Student: The target is a bacterial DUF302 domain-containing protein, possibly just one domain of it: MLFKLSTDKTVSAAAAALQVAVQANHFGVMQVHNLKETMTKKGVEFIPECLIFEVCQPQQAKKVLEQDMSISTALPCRISIYEEEGKTVLATLKPTTLLAMFNVPQLEVVARDVENTIVKIMKEAASN

The starting design is a 63-residue minibinder: SNPNEMSREELEKFLALVQRYRRRVEAEIRAGEGGEAAQEIRRYQLRFLEWLEQWILRELAAQ

Folding the sequences together gives this model.
Amino acid sequence: MLFKLSTDKTVSAAAAALQVAVQANHFGVMQVHNLKETMTKKGVEFIPECLIFEVCQPQQAKKVLEQDMSISTALPCRISIYEEEGKTVLATLKPTTLLAMFNVPQLEVVARDVENTIVKIMKEAASN
Amino acid sequence: SNPNEMSREELEKFLALVQRYRRRVEAEIRAGEGGEAAQEIRRYQLRFLEWLEQWILRELAAQ
Repeated sequence: MLFKLSTDKTVSAAAAALQVAVQANHFGVMQVHNLKETMTKKGVEFIPECLIFEVCQPQQAKKVLEQDMSISTALPCRISIYEEEGKTVLATLKPTTLLAMFNVPQLEVVARDVENTIVKIMKEAASN
Repeated sequence: SNPNEMSREELEKFLALVQRYRRRVEAEIRAGEGGEAAQEIRRYQLRFLEWLEQWILRELAAQ
């Protein structure tokens, strides 16, 4: 269901590397959510760093939405970067798992292609 | 060049699709059916569709 990587980079350094890797692989970053900041603004204490990247390759999004526009309720793809046990973790819900929930067999190839690219992006962000 | 680049015709068809669905989501938001949870999903859809629309418009301007 999830794909996860650990890195010795800080959350901040992994986030900067993720931004670069996303752009190098022809994805766009729609928004980055800082969960700690969001919780602080709502008056909720939240100690760990957690960033959520919303990323999209519009050409692949087109293929998905042409088959089933209701999948727009679950797009774009999200990559979380957070602190866990002294390490930084990058995690995503696998596109193949997510898109299978909509029961559109025609999307199996697109889902694998998107997942392969997201995994590549995450590996680039996690490595030196 | 970018191997994933779309032709002008492909971008225009994609723009029409996104704009049509954006207008439908806007109408659903105005109708208010399904309560607040449904409205939050629609607002999220709208934000995503607006981002796509702006991306397509930028690509068309670069043609």

Where does it sit?

Tutor: On a site that combines the target's nonpolar Met30, Cys56, Pro58, Met69 and Leu75 with polar residues such as His26, Glu54, Gln59 and Arg78. The binder meets it with two helices and its N-terminal loop. All structures and binding outcomes here are computed predictions, not measurements. Each mutant is compared with the reference, the best design so far.

Student: Does E10W/W55I weaken the interaction?

Tutor: Yes, the predicted interaction is far weaker. In the reference, binder Trp55 rests against target Pro58 and Gln59, while binder Glu10 only grazes target Lys62. The mutant cannot be placed reliably, so the lost ring is only a suspect.

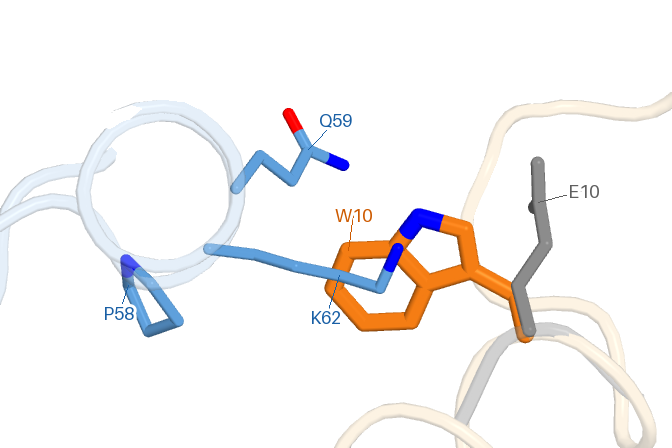
E10W near target Pro58, Gln59 and Lys62, with the old side chain gray, the new one orange and target residues blue. These views use one predicted model apiece and draw its polar contacts as dashes; the discussion ignores those that don't recur across predictions.

Student: With M6L, would the complex be more or less stable?

Tutor: About equally stable in the model, so the reference stays. Leucine in this binder loop touches target Gln59 and Lys62 as methionine does, suggesting that either nonpolar chain serves.

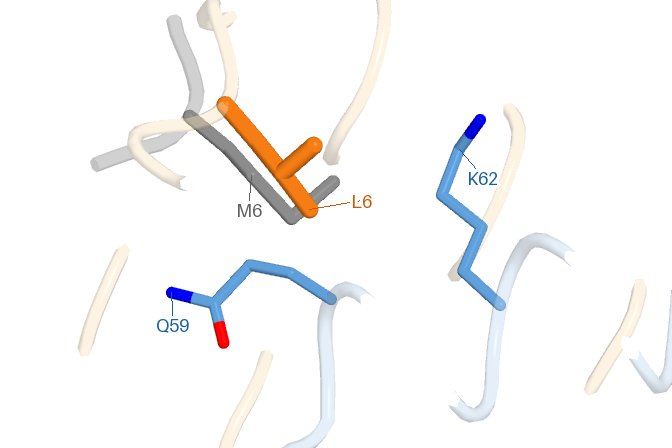
M6L beside target Gln59 and Lys62.

Student: Does N4D/Y21L/W51F/Q63S lose or gain affinity?

Tutor: It loses predicted affinity and has no dependable pose. In the reference, binder Trp51 covers target Gly28, Met30, Cys56 and Pro58, which a smaller ring may struggle to span. But binder Asn4 and Tyr21 also touch the target, unlike Gln63, so the cause stays open.

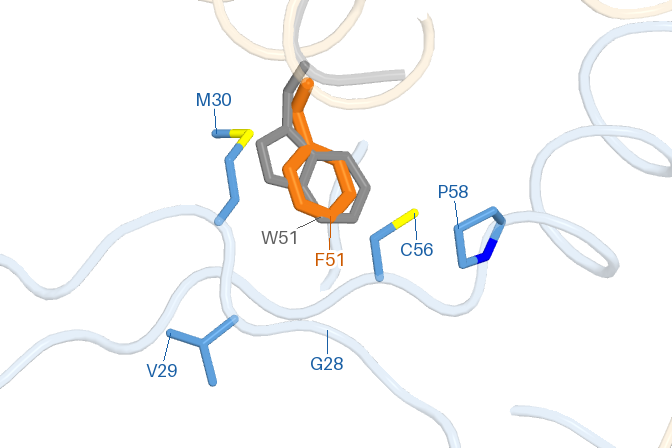
W51F with target Gly28, Met30, Cys56 and Pro58.

Student: How does F14Y affect the thermodynamic favourability of binding?

Tutor: It goes up in the prediction, and this mutant becomes the reference. Phe14, on the binder's first helix, lies against target Pro58 and Lys62. Tyrosine still leans on Lys62 and adds hydrogen bonds to the backbone of both, so its hydroxyl probably explains the gain.

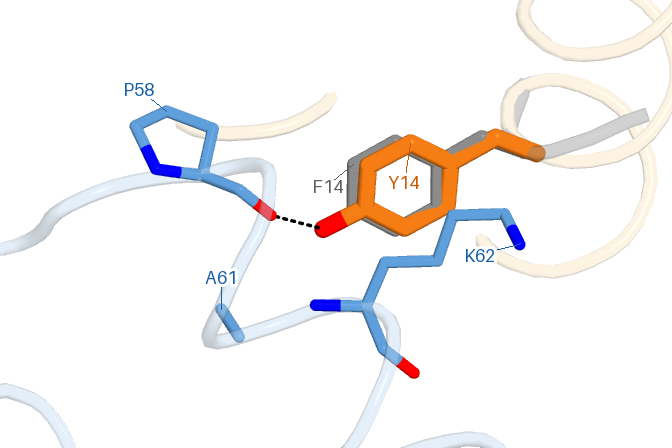
F14Y with target Pro58, Ala61 and Lys62.

Student: Is M6A a gain-of-affinity edit?

Tutor: No, it reduces predicted affinity. Alanine may be too short to replace binder Met6 against target Gln59 and Lys62, a contact this reference seems to need. The mutant's placement is too uncertain to confirm that.

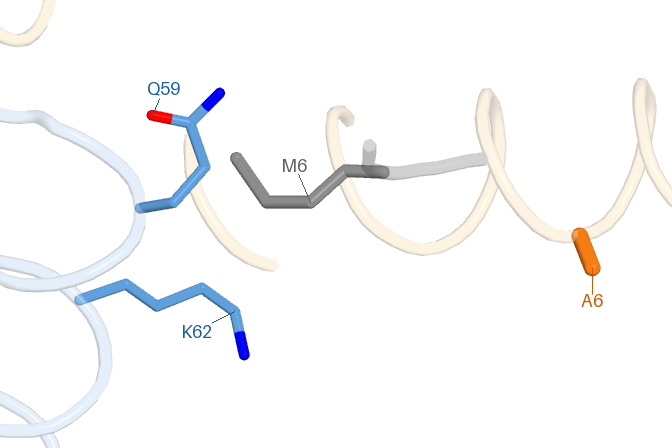
M6A laid onto the reference pose, near target Gln59 and Lys62.

Student: Does Y14R/Y44F reduce affinity?

Tutor: Yes, computed affinity falls sharply, and no trustworthy pose emerges. Tyr44, on the binder's second helix, hydrogen-bonds to target Glu54 and Arg78, which phenylalanine's side chain cannot do. Arginine meanwhile replaces binder Tyr14 with a positive charge near target Lys62. Either edit could be costly.

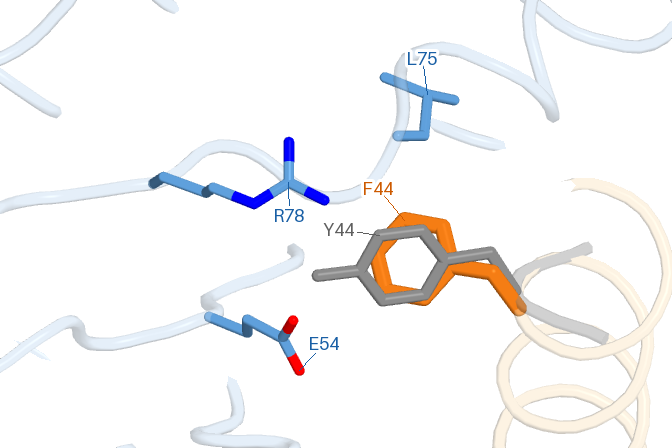
Y44F laid onto the reference pose, near target Glu54, Leu75 and Arg78.

Student: Does N4H/W55Q weaken the interaction?

Tutor: Yes, it weakens the modelled interaction. Binder Gln55 keeps tryptophan's contact with target Pro58 but loses Gln59, which binder His4 now only brushes. Looser packing around that glutamine is a plausible cause.

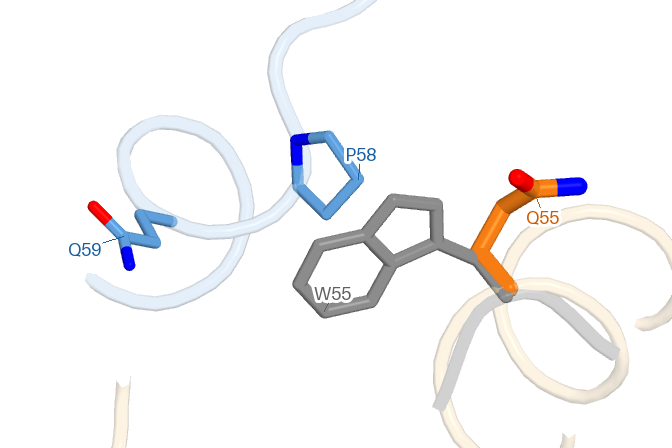
W55Q beside target Pro58 and Gln59.

Student: Would N2L make the complex more or less stable?

Tutor: Predicted stability is about the same, and the edit is not kept. Binder Asn2 skims target Gln59, and leucine skims target His26 instead, so neither appears to contribute much here.

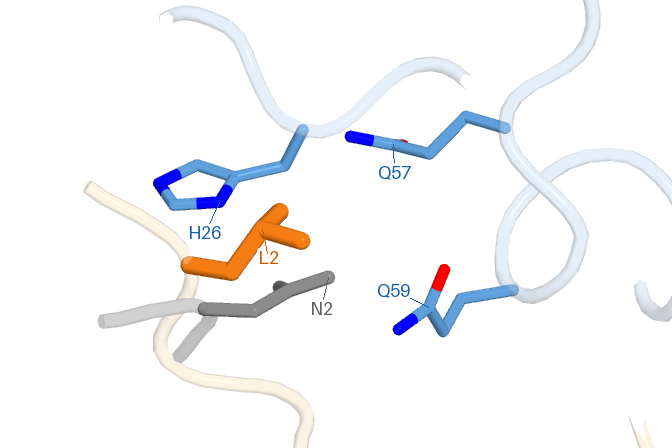
N2L near target His26, Gln57 and Gln59.

Student: Does N4Y/Y21G lose or gain affinity?

Tutor: It gains predicted affinity, and both edits carry forward. Binder Asn4 touches only target Gln59, whereas tyrosine spreads across His26, Gln57, Gln59 and Gln60, with a backbone hydrogen bond to Gln59. Binder Gly21 nearly lets go of target Met69, but binder Asn2, Tyr14 and Leu17 pick up contacts. The broad ring in the loop may outweigh that loss, though neither edit is tested alone.

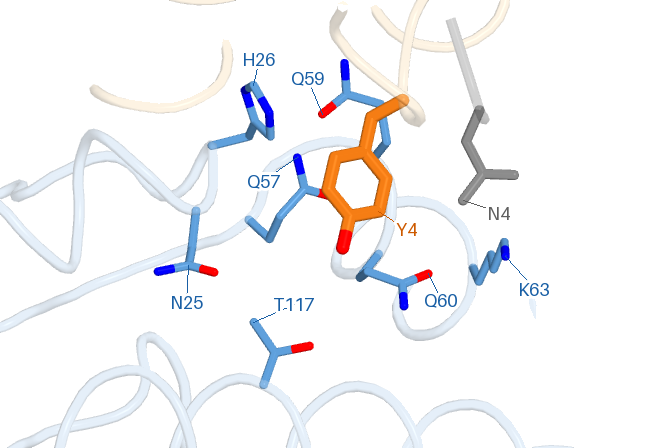
N4Y among target His26, Gln57, Gln59 and Gln60.

Student: What does F48W do to the favourability of binding?

Tutor: It goes down in the model. Phe48, on the binder's second helix, sits among target Met30, Cys56, Ser72, Leu75 and Pro76. Tryptophan keeps these and also reaches Ala61 and Leu65, so the contacts don't explain the loss. Its bulk may fit awkwardly.

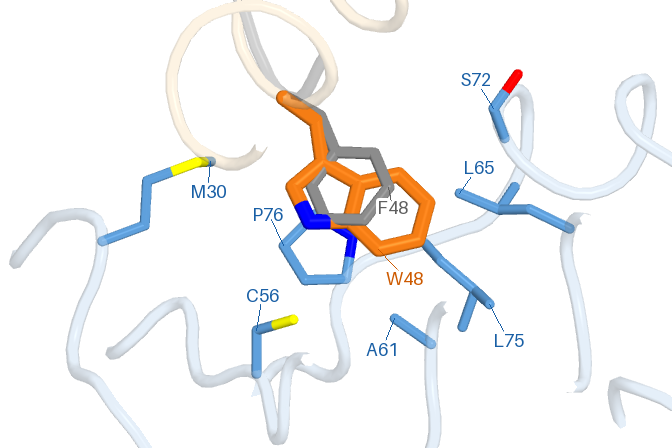
F48W with target Met30, Cys56, Ala61, Leu65 and Leu75.

Student: Is Y4N/F48L a gain-of-affinity pair?

Tutor: No, expected affinity drops. Binder Asn4 retains only target Gln59, and binder Pro3 leaves target His26. Binder Leu48 gives up target Cys56 and Pro76. Although binder Leu52 gains target Ala61, both edited positions lose contact, so either could be responsible.

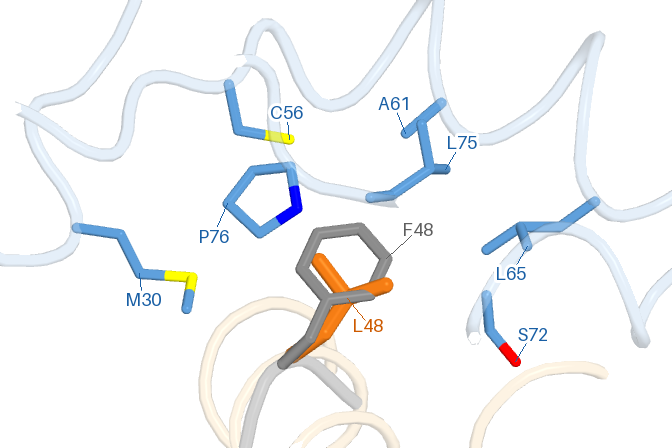
F48L with target Met30, Cys56, Ser72, Leu75 and Pro76.

Student: Does E10Y/L17V/F48G/L52M reduce affinity?

Tutor: Yes, the predicted reduction is large, with no reliable pose. Glycine strips away binder Phe48's ring, probably leaving a hollow. The edits also alter binder Leu17, against target Leu65, Glu66 and Met69, and binder Leu52, against target Pro58, so the blame cannot be assigned.

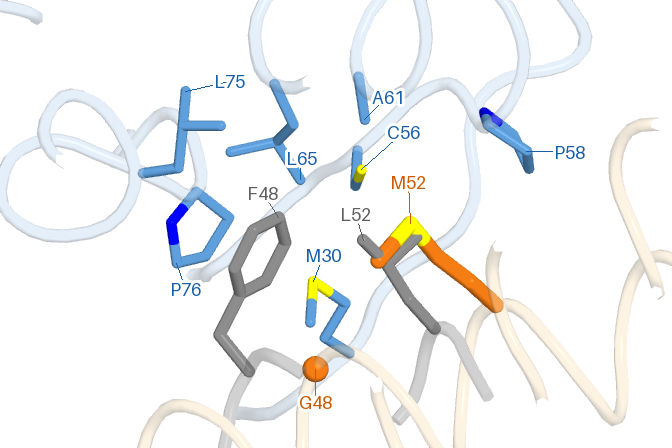
F48G/L52M near target Met30, Cys56, Pro58 and Leu75.

Student: Does Y4N/M6L/E10D/G21P weaken the interaction?

Tutor: Yes, it is predicted to. Binder Asn4 hardly reaches target Gln59, and binder Asn2 and Pro3 lose target His26. Binder Leu6 and Asp10 behave like their predecessors, and Pro21 meets target Met69. This again suggests that Tyr4 helps seat the binder's loop.

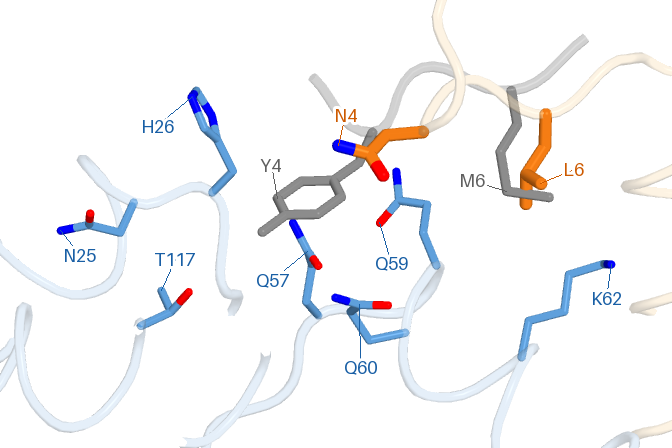
Y4N/M6L near target His26, Gln57, Gln59, Gln60 and Lys62.

Student: With R47G/F48V, would the complex be more or less stable?

Tutor: Less stable, by prediction. Binder Arg47 forms a salt bridge with target Glu54 and a hydrogen bond with Gln31, and glycine loses both. Binder Val48 reaches only target Leu75. Charge pairing and nonpolar packing shrink together, and a new hydrogen bond from binder Tyr44 to that leucine's backbone apparently cannot compensate.

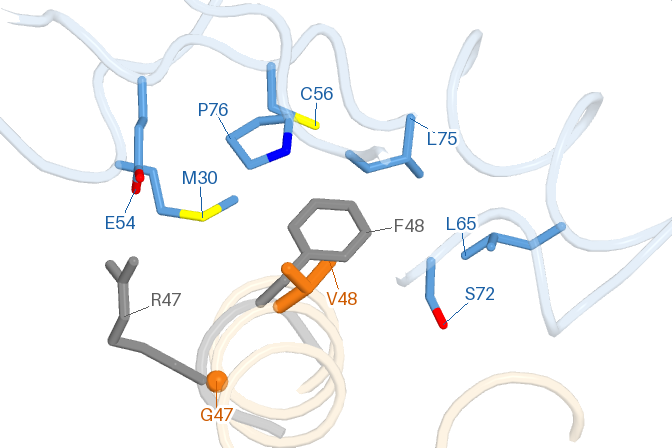
R47G/F48V with target Met30, Glu54, Cys56 and Leu75.

Student: Does Y4D/Y14F lose or gain affinity?

Tutor: It loses modelled affinity. Binder Asp4 touches only target Gln59, while binder Phe14 stays against target Pro58 and Lys62 without bonding to their backbone. That fits the earlier evidence for both tyrosines.

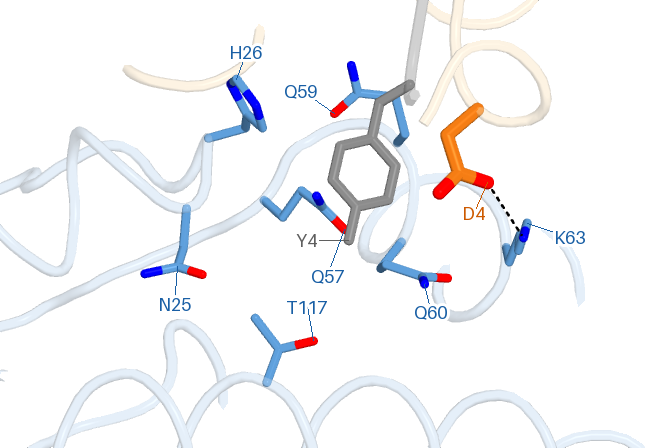
Y4D among target His26, Gln57, Gln59 and Gln60.

Student: How does P3A/E10Y/Q45E/F48Y affect the favourability of binding?

Tutor: It goes down steeply in the prediction, leaving the pose unresolved. In the reference, binder Gln45 hydrogen-bonds to target Ser72, and binder Pro3 touches target His26. Burying a charge at binder position 45 or a hydroxyl at 48 could be costly, but that is conjecture.

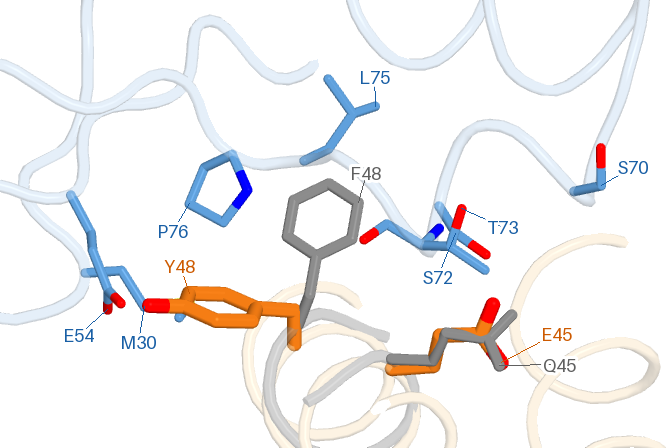
Q45E/F48Y laid onto the reference pose, near target Met30, Ser72, Thr73 and Leu75.

Student: Is M6A/L17F/G21W/F48L a gain-of-affinity combination?

Tutor: Yes, predicted affinity improves, making this the reference. Binder Phe17 takes over leucine's contacts with target Leu65, Glu66 and Met69, and binder Trp21 restores packing against that methionine. Binder Tyr44 gains target Thr73 and a hydrogen bond to the Leu75 backbone.

Some contacts recede: binder Ala6 only grazes target Gln59, binder Tyr4 loses its backbone hydrogen bond, and binder Leu48 keeps just target Ser72 and Leu75. Since M6A loses on its own earlier, the new rings may be offsetting such costs, though no mutant isolates them.

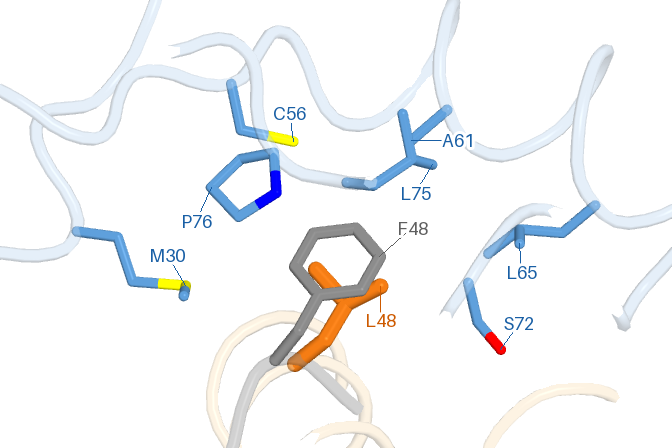
F48L among target Met30, Cys56, Leu65, Ser72 and Leu75.

Student: Does S1P/L48V reduce affinity?

Tutor: Yes, it greatly reduces predicted affinity. Binder Pro1 loses serine's backbone hydrogen bond to target His26. The shorter binder Val48 scarcely reaches target Met30, Ser72 and Leu75, although binder Leu49 gains target Met69. Valine may underfill this patch, but the loop edit could matter too.

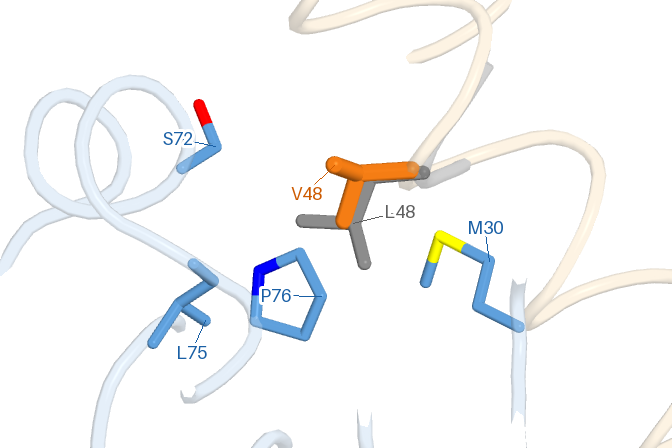
L48V with target Met30, Ser72, Leu75 and Pro76.

Student: Which design is best overall?

Tutor: The one carrying N4Y/M6A/F14Y/L17F/Y21W/F48L, predicted to bind far better than the start: SNPYEASREELEKYLAFVQRWRRRVEAEIRAGEGGEAAQEIRRYQLRLLEWLEQWILRELAAQ

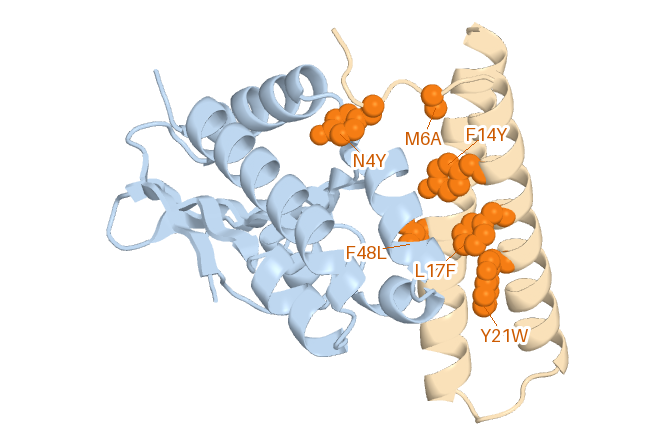
The final complex, with the target pale blue, the binder pale orange and side chains that differ from the start as orange spheres.

Student: What does this target want from a binder?

Tutor: In the binder's loop, the predictions favor Tyr4, spread over target His26, Gln57, Gln59 and Gln60. On the first helix they favor Tyr14, hydrogen-bonded to the target backbone at Pro58 and Lys62, the only gain traced to a single edit. Aromatic rings at binder positions 17 and 21, beside target Met69, are supported only in combination.

On the second helix, they favor keeping the binder's polar partners: Tyr44 for target Arg78, Gln45 for target Ser72, and Arg47 for target Gln31 and Glu54. Binder position 48 suits phenylalanine or, in the final setting, leucine, while Trp51, Leu52 and Trp55 cover the surface around target Pro58. Most of that evidence comes from grouped edits.

The predictions disfavor tryptophan at binder position 48, and mutants with glycine, valine or tyrosine there also fare poorly. So do those that shrink the binder's Trp51 or Trp55 or replace its Tyr4, Tyr14 or Tyr44. Shortening binder Met6 to alanine appears tolerable only alongside other edits.